# Editing a minibinder against a Methanosarcinales nucleotidyltransferase domain

An arginine stands out at this site, flanked by a lysine and another arginine on a helix that also exposes a hydrophobic stripe. The target was a polymerase beta nucleotidyltransferase domain-containing protein from Methanosarcinales, possibly just one domain of it, and the binder was a 94-residue helical miniprotein. All structures and binding effects here were computed, not measured.

Target: MDETPTTLDEIAGKIVNTIHPEKIIIFGSPAYSEPTEKSDIGILVIMETAKREIERIVVVNKLIREHRKKIDFNILVKTPAEVKHRLEICDPVISETISIGKVLARRKITHKTTKPLIT

Starting binder: SWAAYKLQNLQALLVEALDDLPEAQPKGESEKVVKALKKLAREFAKALKKGAKPPGELRKALEEVRDIAFEEAKKHPKVEGRFKKFFEELAKEN

Computed backbone of the complex, before any changes:
């Protein structure tokens, strides 16, 4: 039985509508590590921000509080420059998230305005 | 790596819980809980920065604060779930 797609769509929607990220990517990582049976679902939010990393995570946690009652998430929020740097130094978590993670949303330029694409 | 990102997320859970306590604005015992949580968050961060497992005294202190927080959470349901989730995640690390 699949997980309902609307849960992830709701999460992406809340994040997009409030903090307008460049991209949202989800990842699970049995290939990297020995995950617990409770599954570590990761969410990478890529956005421009001047906040410190802990503060960014708190903002996202508050946005998705209702969903966190049922699913354990690990949130990473990085700027595009930080992602580029982590890739340059071969951070295994960021590298695999970018390579095989599922894009839930990304900023897309359309004929009207810049518009997020939620997938 | 992944463990480091999970520990960062545990720290964020503590900060989130502390941010929410001022909205409830009870004084006295709730203020004591906030101070204890802030102290524990600093000790937790120091242990992580050294790369060591949290010492047994820190674990015992967290259990005491957990018990106090659960009693205060009966008065403030908004924070109970966040404290519970924090201590569950911390137990997985040990």
């Amino acid at each position: 039985m699949d997980e309902t797609p609307t849960t992830l769509d709701e999460i992406a929607g809340k994040i997009v509508n409030t903090i307008h990220p460049e991209k949202i990517i989800i990842f699970g990582s049995p290939a990297y590590s020995e995950p617990t049976e409770k599954s570590d679902i990761g969410i990478l939010v890529i956005m421009e921000t001047a906040k410190r990393e802990i503060e960014r995570i708190v903002v996202v946690n508050k946005l998705i509080r209702e969903h966190r009652k049922k699913i354990d998430f690990n949130i990473l929020v990085k700027t595009p420059a930080e992602v580029k740097h982590r890739l340059e130094i071969c951070d295994p978590v960021i590298s695999e998230t970018i390579s095989i993670g599922k894009v839930l949303a990304r900023r897309k330029i359309t004929h009207k305005t810049t518009k997020p694409l939620i997938t | 790596s992944w463990a480091a990102y999970k520990l960062q997320n545990l720290q964020a859970l503590l900060v989130e819980a502390l941010d929410d306590l001022p909205e409830a604005q009870p004084k006295g015992e709730s203020e004591k809980v906030v101070k204890a949580l802030k102290k524990l968050a600093r000790e937790f961060a120091k242990a992580l920065k050294k790369g060591a497992k949290p010492p047994g005294e820190l674990r015992k202190a967290l259990e005491e604060v957990r018990d106090i927080a659960f009693e205060e959470a009966k008065k403030h349901p908004k924070v109970e779930g966040r404290f519970k989730k924090f201590f569950e995640e911390l137990a997985k690390e040990n």

That arginine was the target's Arg65, which met Glu16 and Asp20 on the binder's first helix. Further back, the same binder helix laid Ala12 and Val15 against the target's Ile54, Ile57 and Val58, while Trp2, Tyr5 and Asn9 reached its strands. Edits always refer to the binder, and each variant was made from the best design so far, the parent.

## 1. S1F/N9H/E16Q/K92E

With S1F/N9H/E16Q/K92E, the binder ended up with far worse predicted binding. It could not be placed reliably, so only the old contacts offered clues. The binder's Asn9 had hydrogen-bonded to the backbone of target Ile75, Glu16 had paired with target Arg65 and Arg68, and Lys92 with target Asp72. Ser1 had only grazed the target. A neutral amide at 16 cannot form salt bridges, but no single edit could be blamed.

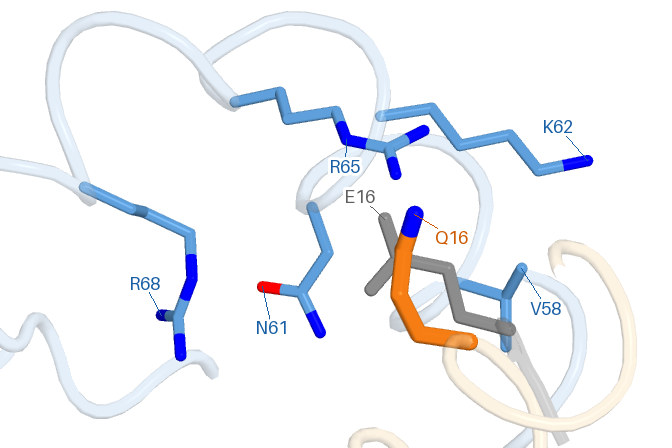
E16Q near target Lys62, Arg65 and Arg68, with the old side chain gray, the new one orange and target residues blue. Each close-up shows one of several predicted models, with close polar atoms joined by dashes; some don't hold up in repeat predictions, and the text doesn't count them.

## 2. A45F

A45F was likely beneficial for binding relative to the parent, and was carried forward. Neither residue at this position in the second helix kept any contact with the target. Elsewhere, the binder's Glu16 gained packing against target Arg65, while its Lys85 lost a hydrogen bond to the backbone of target Arg68. The larger ring may have adjusted the binder's own packing, though the contacts did not explain the gain.

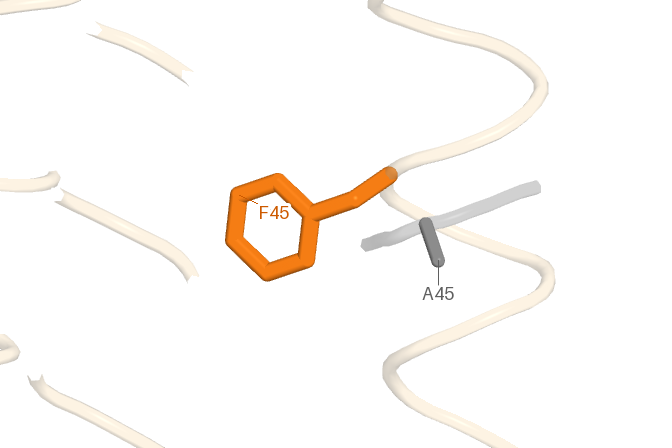
A45F, with no target residue close enough to be drawn.

## 3. W2Y/Y5L/E16Y/R82T

Given W2Y/Y5L/E16Y/R82T, the variant was expected to fall far short of the parent. No dependable model of the complex emerged. The binder's Trp2 had covered target Phe27, Asn74 and Val93, and Tyr5 had lain against target Leu76 and Lys78 while hydrogen-bonding to Asp91. The edits shrank both side chains and again removed the charge at 16. Removing the binder's Arg82 from beside target Arg65 should have eased repulsion, but any benefit was hidden.

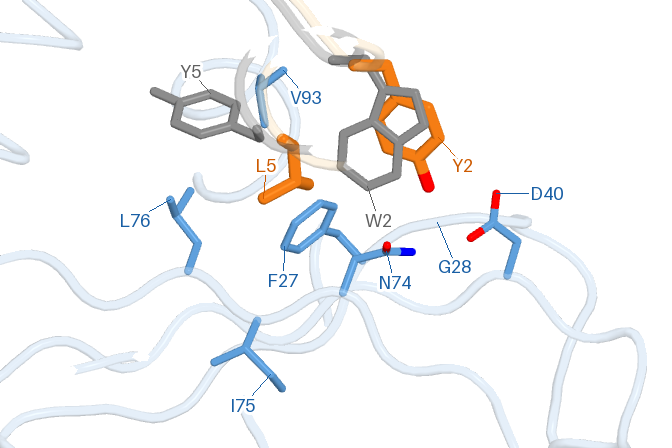
Y5L and W2Y near target Phe27, Asn74, Leu76 and Val93.

## 4. E16V

Once E16V was introduced, the predicted interaction weakened. Valine still rested against the target's Val58 and Lys62, but the salt bridges to Arg65 and Arg68 were gone. Small gains in packing elsewhere, such as binder Leu13 against target Asn61, were accompanied by looser contact with target Ile54. As a lone edit, this suggested that hydrophobic contact could not replace a carboxylate facing these arginines.

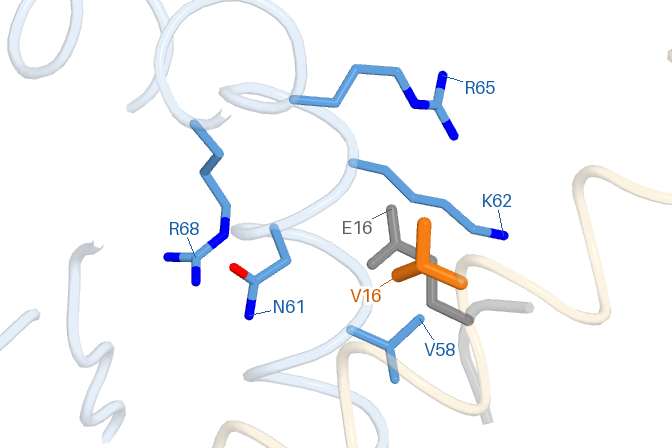
E16V beside target Val58, Lys62, Arg65 and Arg68.

## 5. P22V/L40A

P22V/L40A likely favored complex formation, and the variant became the parent. Neither binder position, in the first and second helices respectively, engaged the target before or after. Replacing a proline can regularize a helix, and a smaller side chain can relieve crowding, but the contacts offered no explanation and the edits were not separated.

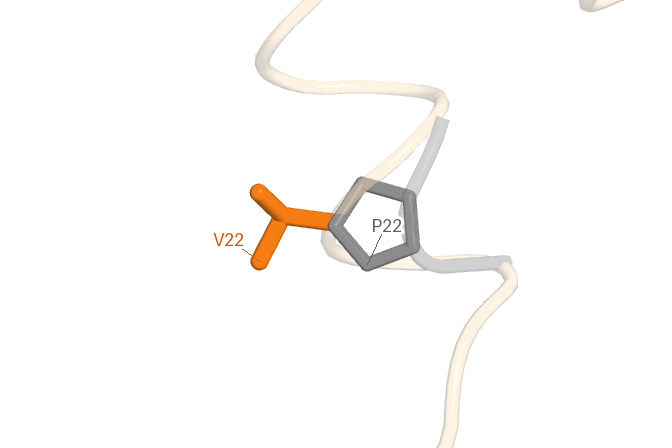
P22V, with no target residue within drawing range.

## 6. K6Q/L10A

As for K6Q/L10A, the binder ended up binding worse in the prediction. Its Lys6 had formed a salt bridge with target Asp40, whereas glutamine only brushed Asp40 and Asn74. Position 10 stayed off the interface, and binder Lys85 lost its pairing with target Asp72. The lost charge pairs were a plausible cause, although trimming Leu10 could also have affected the fold.

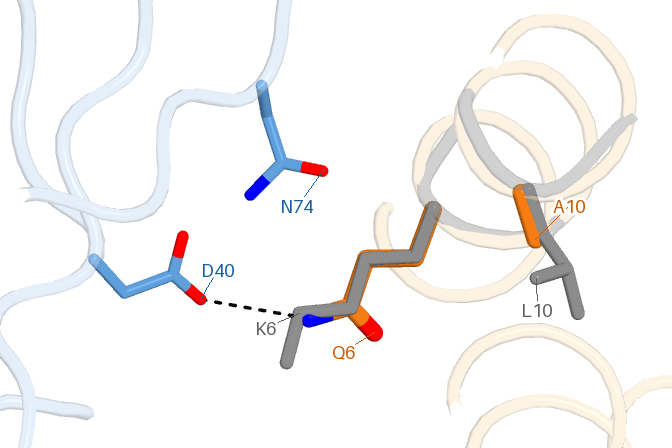
K6Q and L10A, with target Asp40 and Asn74.

## 7. Q8A/E72R

Q8A/E72R was likely beneficial relative to the parent, and both edits were kept. Alanine largely gave up the contacts of binder Gln8, which had hydrogen-bonded to target Glu53 and leaned on Ile54 and Ile57. On the third helix, however, the new Arg72 formed a salt bridge with target Glu55, despite lying near target Lys62. Binder Ile68 also reached target Arg52, and binder Arg82 no longer sat near the target's arginines. The improved electrostatics may have outweighed the loss at 8.

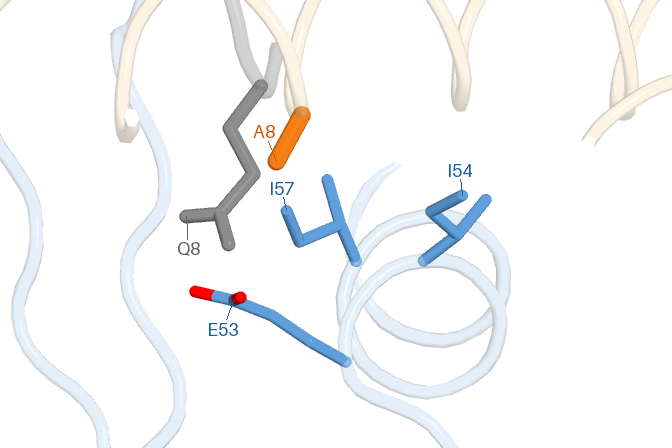
Q8A facing target Glu53, Ile54 and Ile57.

## 8. E16H/R72H

Given E16H/R72H, predicted binding fell far below the parent's. The binder's His16 lay against target Asn61 and Lys62 without bridging to Arg65 or Arg68, and His72 lost the link to target Glu55. Binder Ile68 also came away from the target. Histidine is mostly uncharged at neutral pH, so it was probably a poor substitute for either charge.

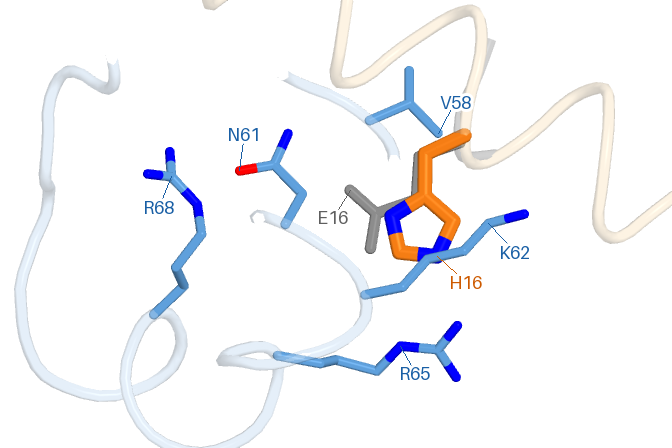
E16H among target Asn61, Lys62, Arg65 and Arg68.

## 9. A12P/R72Y

Once A12P/R72Y was introduced, the modelled interaction weakened sharply. The binder's Pro12 touched target Ile54 as well as Ile57, but proline lacks the backbone NH needed in mid-helix and may have strained the main binding element. Tyr72 made no lasting contact, forfeiting the salt bridge to target Glu55. Either edit could have contributed, and extra packing by binder Trp2 did not rescue the variant.

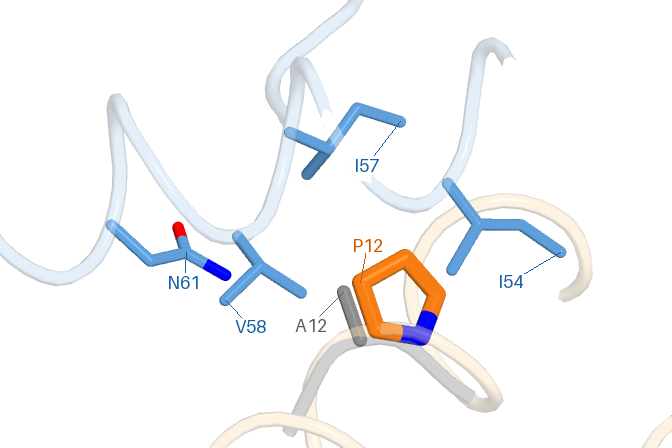
A12P against target Ile54, Ile57, Val58 and Asn61.

## 10. A12I/D19S/E64D/E71W

A12I/D19S/E64D/E71W likely disfavored complex formation by a wide margin, and the binder's placement was uncertain. In the parent, Ala12 had sat against target Ile57, where a branched side chain might not fit. The binder's Asp19 and Glu71 had paired with target Lys62 and Arg52 respectively, and both charges were removed. Glu64 had only skimmed target Ile54. Crowding and lost salt bridges were both plausible causes.

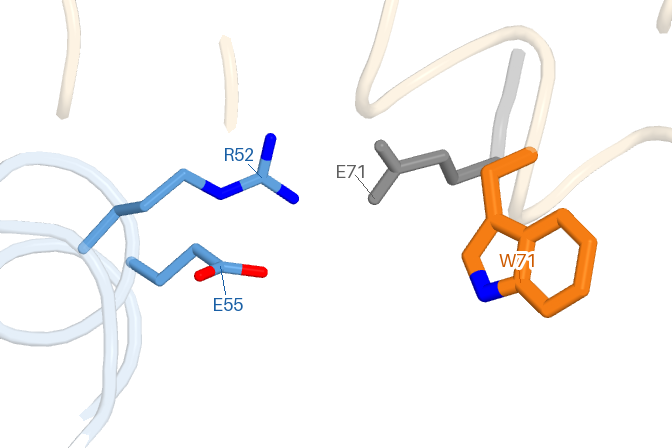
E71W near target Arg52 and Glu55, with the variant laid onto the parent's pose.

## 11. Y5F/Q11Y

With Y5F/Q11Y, the binder ended up a weaker predicted partner. Lacking a hydroxyl, its Phe5 lost the hydrogen bond to target Asp91 and exchanged contacts with Lys78 and Val93 for Phe27, Asn74 and Ile75, keeping Leu76. Binder Tyr11 met target Ile54 as glutamine had, while binder Ile68 lost its contacts. The hydroxyl may have held the ring in place, though its effect was not isolated.

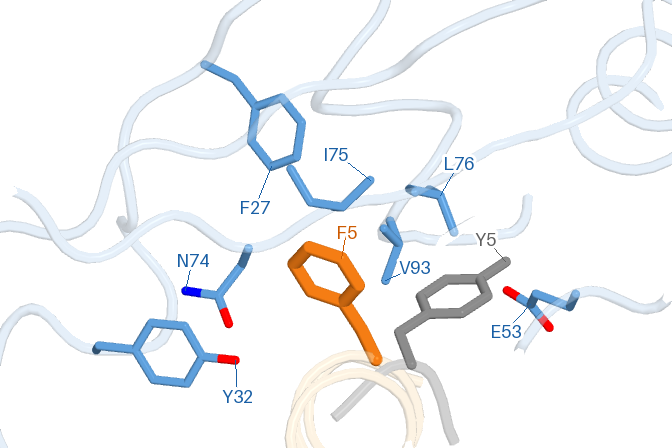
Y5F near target Phe27, Asn74, Ile75, Leu76 and Val93.

## 12. A91L

A91L was likely detrimental to binding relative to the parent. This position in the binder's fourth helix had no persistent target contact with either side chain, and no other contacts changed. The interface therefore did not account for the loss; leucine may have fitted poorly within the binder itself.

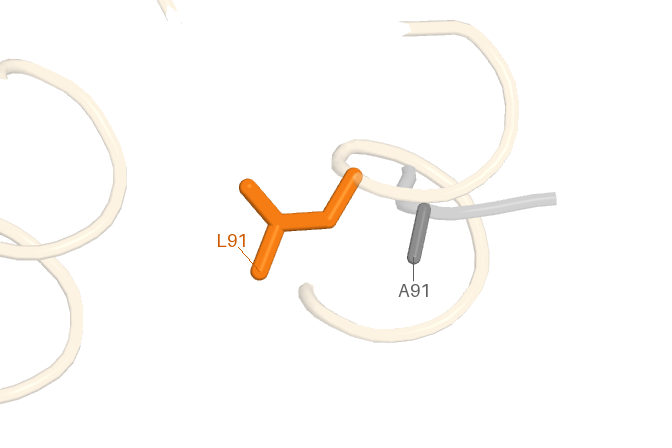
A91L, with no target residue near enough to show.

## 13. E16H

Given E16H alone, the variant was expected to bind far less well than the parent. The binder's His16 packed against target Asn61, Lys62 and Arg65 but formed no salt bridges. With binder Arg72 retained, this showed that E16H was sufficient for a large predicted loss like that of variant 8. Together with E16V, it pointed to the negative charge as what mattered here.

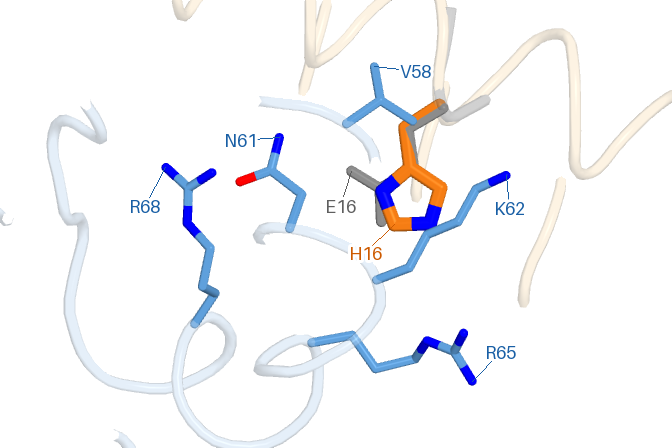
E16H beside target Val58, Asn61, Lys62, Arg65 and Arg68.

## 14. E64D/R72F

Once E64D/R72F was introduced, the computed interaction weakened. The binder's shorter Asp64 lost a marginal contact with target Ile54, and Phe72 did not engage the target. The salt bridge to target Glu55 disappeared, and binder Arg82 again lay near target Arg65 and Arg68. Histidine, tyrosine and phenylalanine at 72 had now all accompanied losses, consistent with a useful positive charge, though each came with another edit.

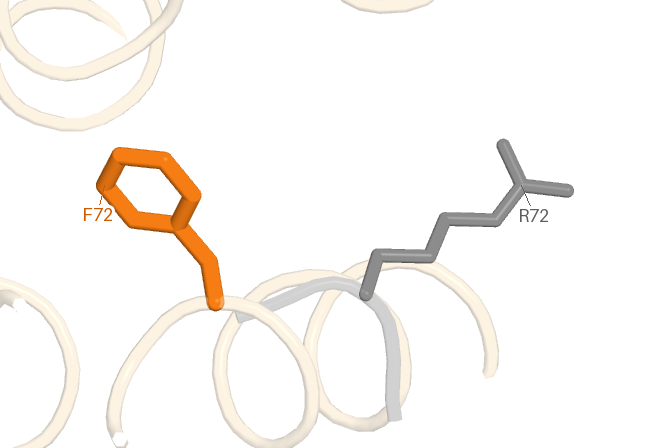
R72F, with the parent laid onto the new pose and no target residue close enough to draw.

## 15. E16R/D19K/D20F/E23D

E16R/D19K/D20F/E23D likely disfavored complex formation strongly, leaving no trustworthy binding arrangement. The binder's Glu16 had paired with target Arg65 and Arg68, Asp20 with Arg65, and Asp19 and Glu23 with Lys62. The edits reversed the charges at 16 and 19, removed the one at 20 and shortened the side chain at 23. Presenting positive charges to this basic patch probably turned attraction into repulsion.

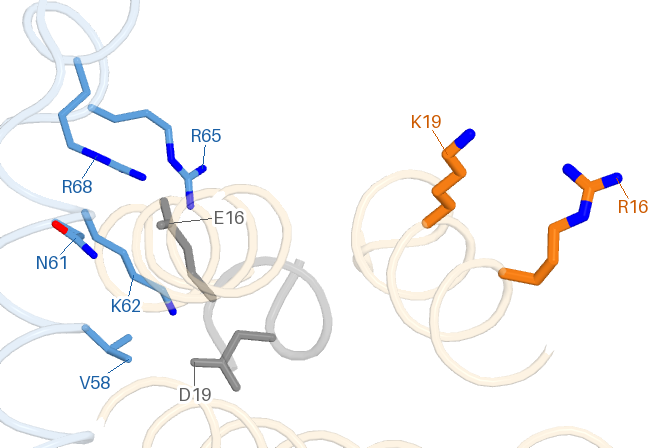
E16R and D19K near target Lys62, Arg65 and Arg68, with the variant laid onto the parent's pose.

## 16. A8Q/L10K/A36K/F70L

As for A8Q/L10K/A36K/F70L, predicted binding ended up better, and this variant became the parent. The restored Gln8 regained its hydrogen bond to target Glu53 and its packing against Ile54 and Ile57, now with binder Arg72 also present. The other edited positions stayed clear of the target. Binder Trp2 gained a hydrogen bond to target Asp40, while binder Arg42 came near target Arg52. Gln8 offered the most direct explanation, but the credit could not be divided.

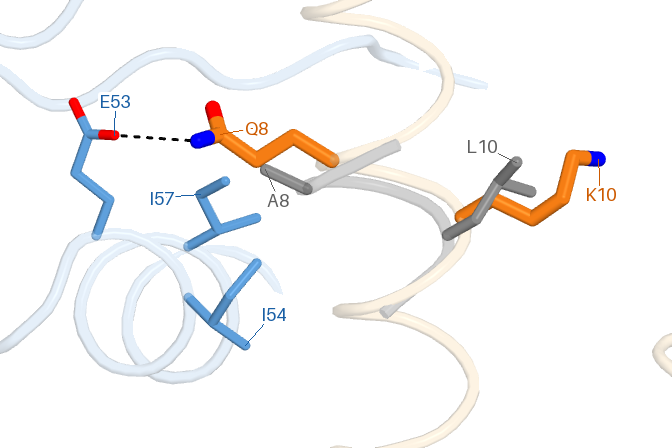
A8Q and L10K, with target Glu53, Ile54 and Ile57.

## 17. D20K/R42Q

D20K/R42Q was likely very detrimental relative to the parent. The binder's Lys20 lost the salt bridge that aspartate had made with target Arg65, and binder Glu16 lost its bridge to that arginine too. Gln42 removed a like-charge approach to target Arg52, evidently without compensating. Disruption around Arg65 was the likelier cause, though neither edit was tried alone.

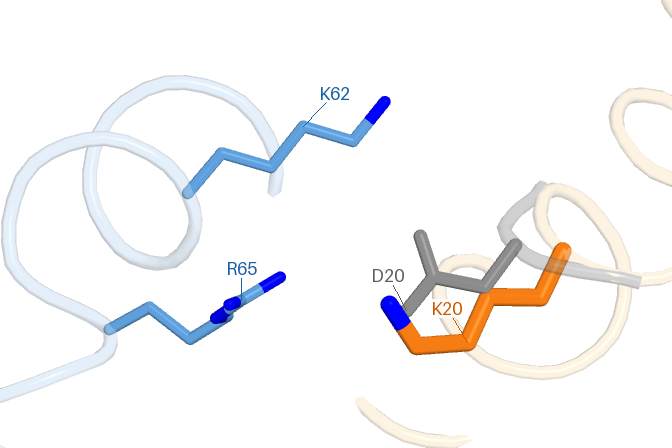
D20K near target Lys62 and Arg65.

## 18. Q11M

Given Q11M, the variant was expected to fall far short of the parent. The binder's methionine rested on target Ile54 just as glutamine had, and no other contacts changed, so they did not explain the large loss. With tyrosine also accompanying a loss here, a hydrophobic neighbor was evidently not enough reason to replace the amide.

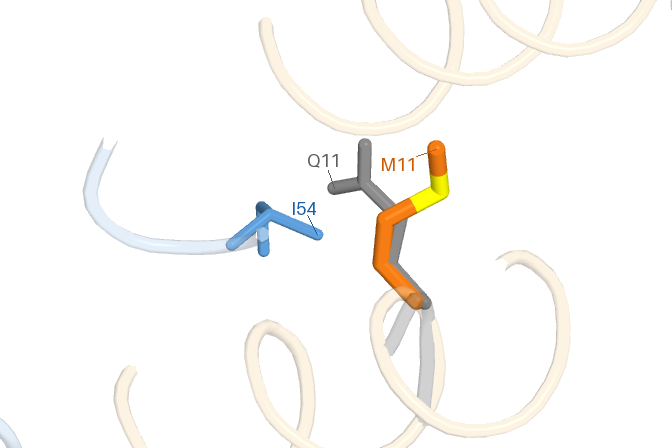
Q11M beside target Ile54.

## What this target wants from a binder

The best design was variant 16, predicted to bind far better than the start and with a confidently modelled interface. It carried L10K/P22V/A36K/L40A/A45F/F70L/E72R, with Gln8 back as it began.

Final binder: SWAAYKLQNKQALLVEALDDLVEAQPKGESEKVVKKLKKAAREFFKALKKGAKPPGELRKALEEVRDIALERAKKHPKVEGRFKKFFEELAKEN

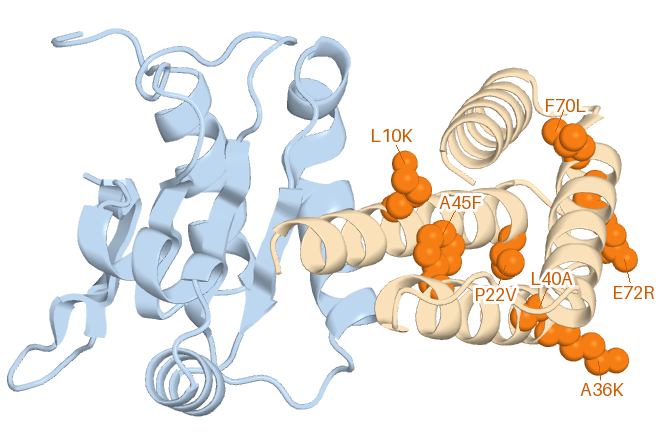
The final complex, with the target pale blue, the binder pale orange and side chains that differ from the start as orange spheres.

The predictions favored keeping the binding face of the first helix. Its acidic end suited the target's basic patch, with Glu16 facing Arg65 and Arg68, Asp19 facing Lys62, and Asp20 facing Arg65. Glu16 had the firmest support from single edits. In the middle, a small Ala12 and a hydrophobic Val15 covered the target's Ile54, Ile57 and Val58, alongside glutamines at 8 and 11. At the other end, Trp2, Tyr5 and Asn9 combined packing with hydrogen bonds to the target's Asp40, Asp91 and Ile75 backbone, respectively.

Arginine at binder position 72 was favored over aromatic residues, although its salt bridge did not persist in the final model. None of the retained edits made steady target contact there, suggesting that they helped by supporting or positioning the binding helix.

The predictions argued against neutralizing or reversing the acidic cluster, and against methionine at 11 or leucine at 91. Less certainly, since these came with other edits, they disfavored proline or bulk at 12, removing Tyr5's hydroxyl and losing the charge of Lys6.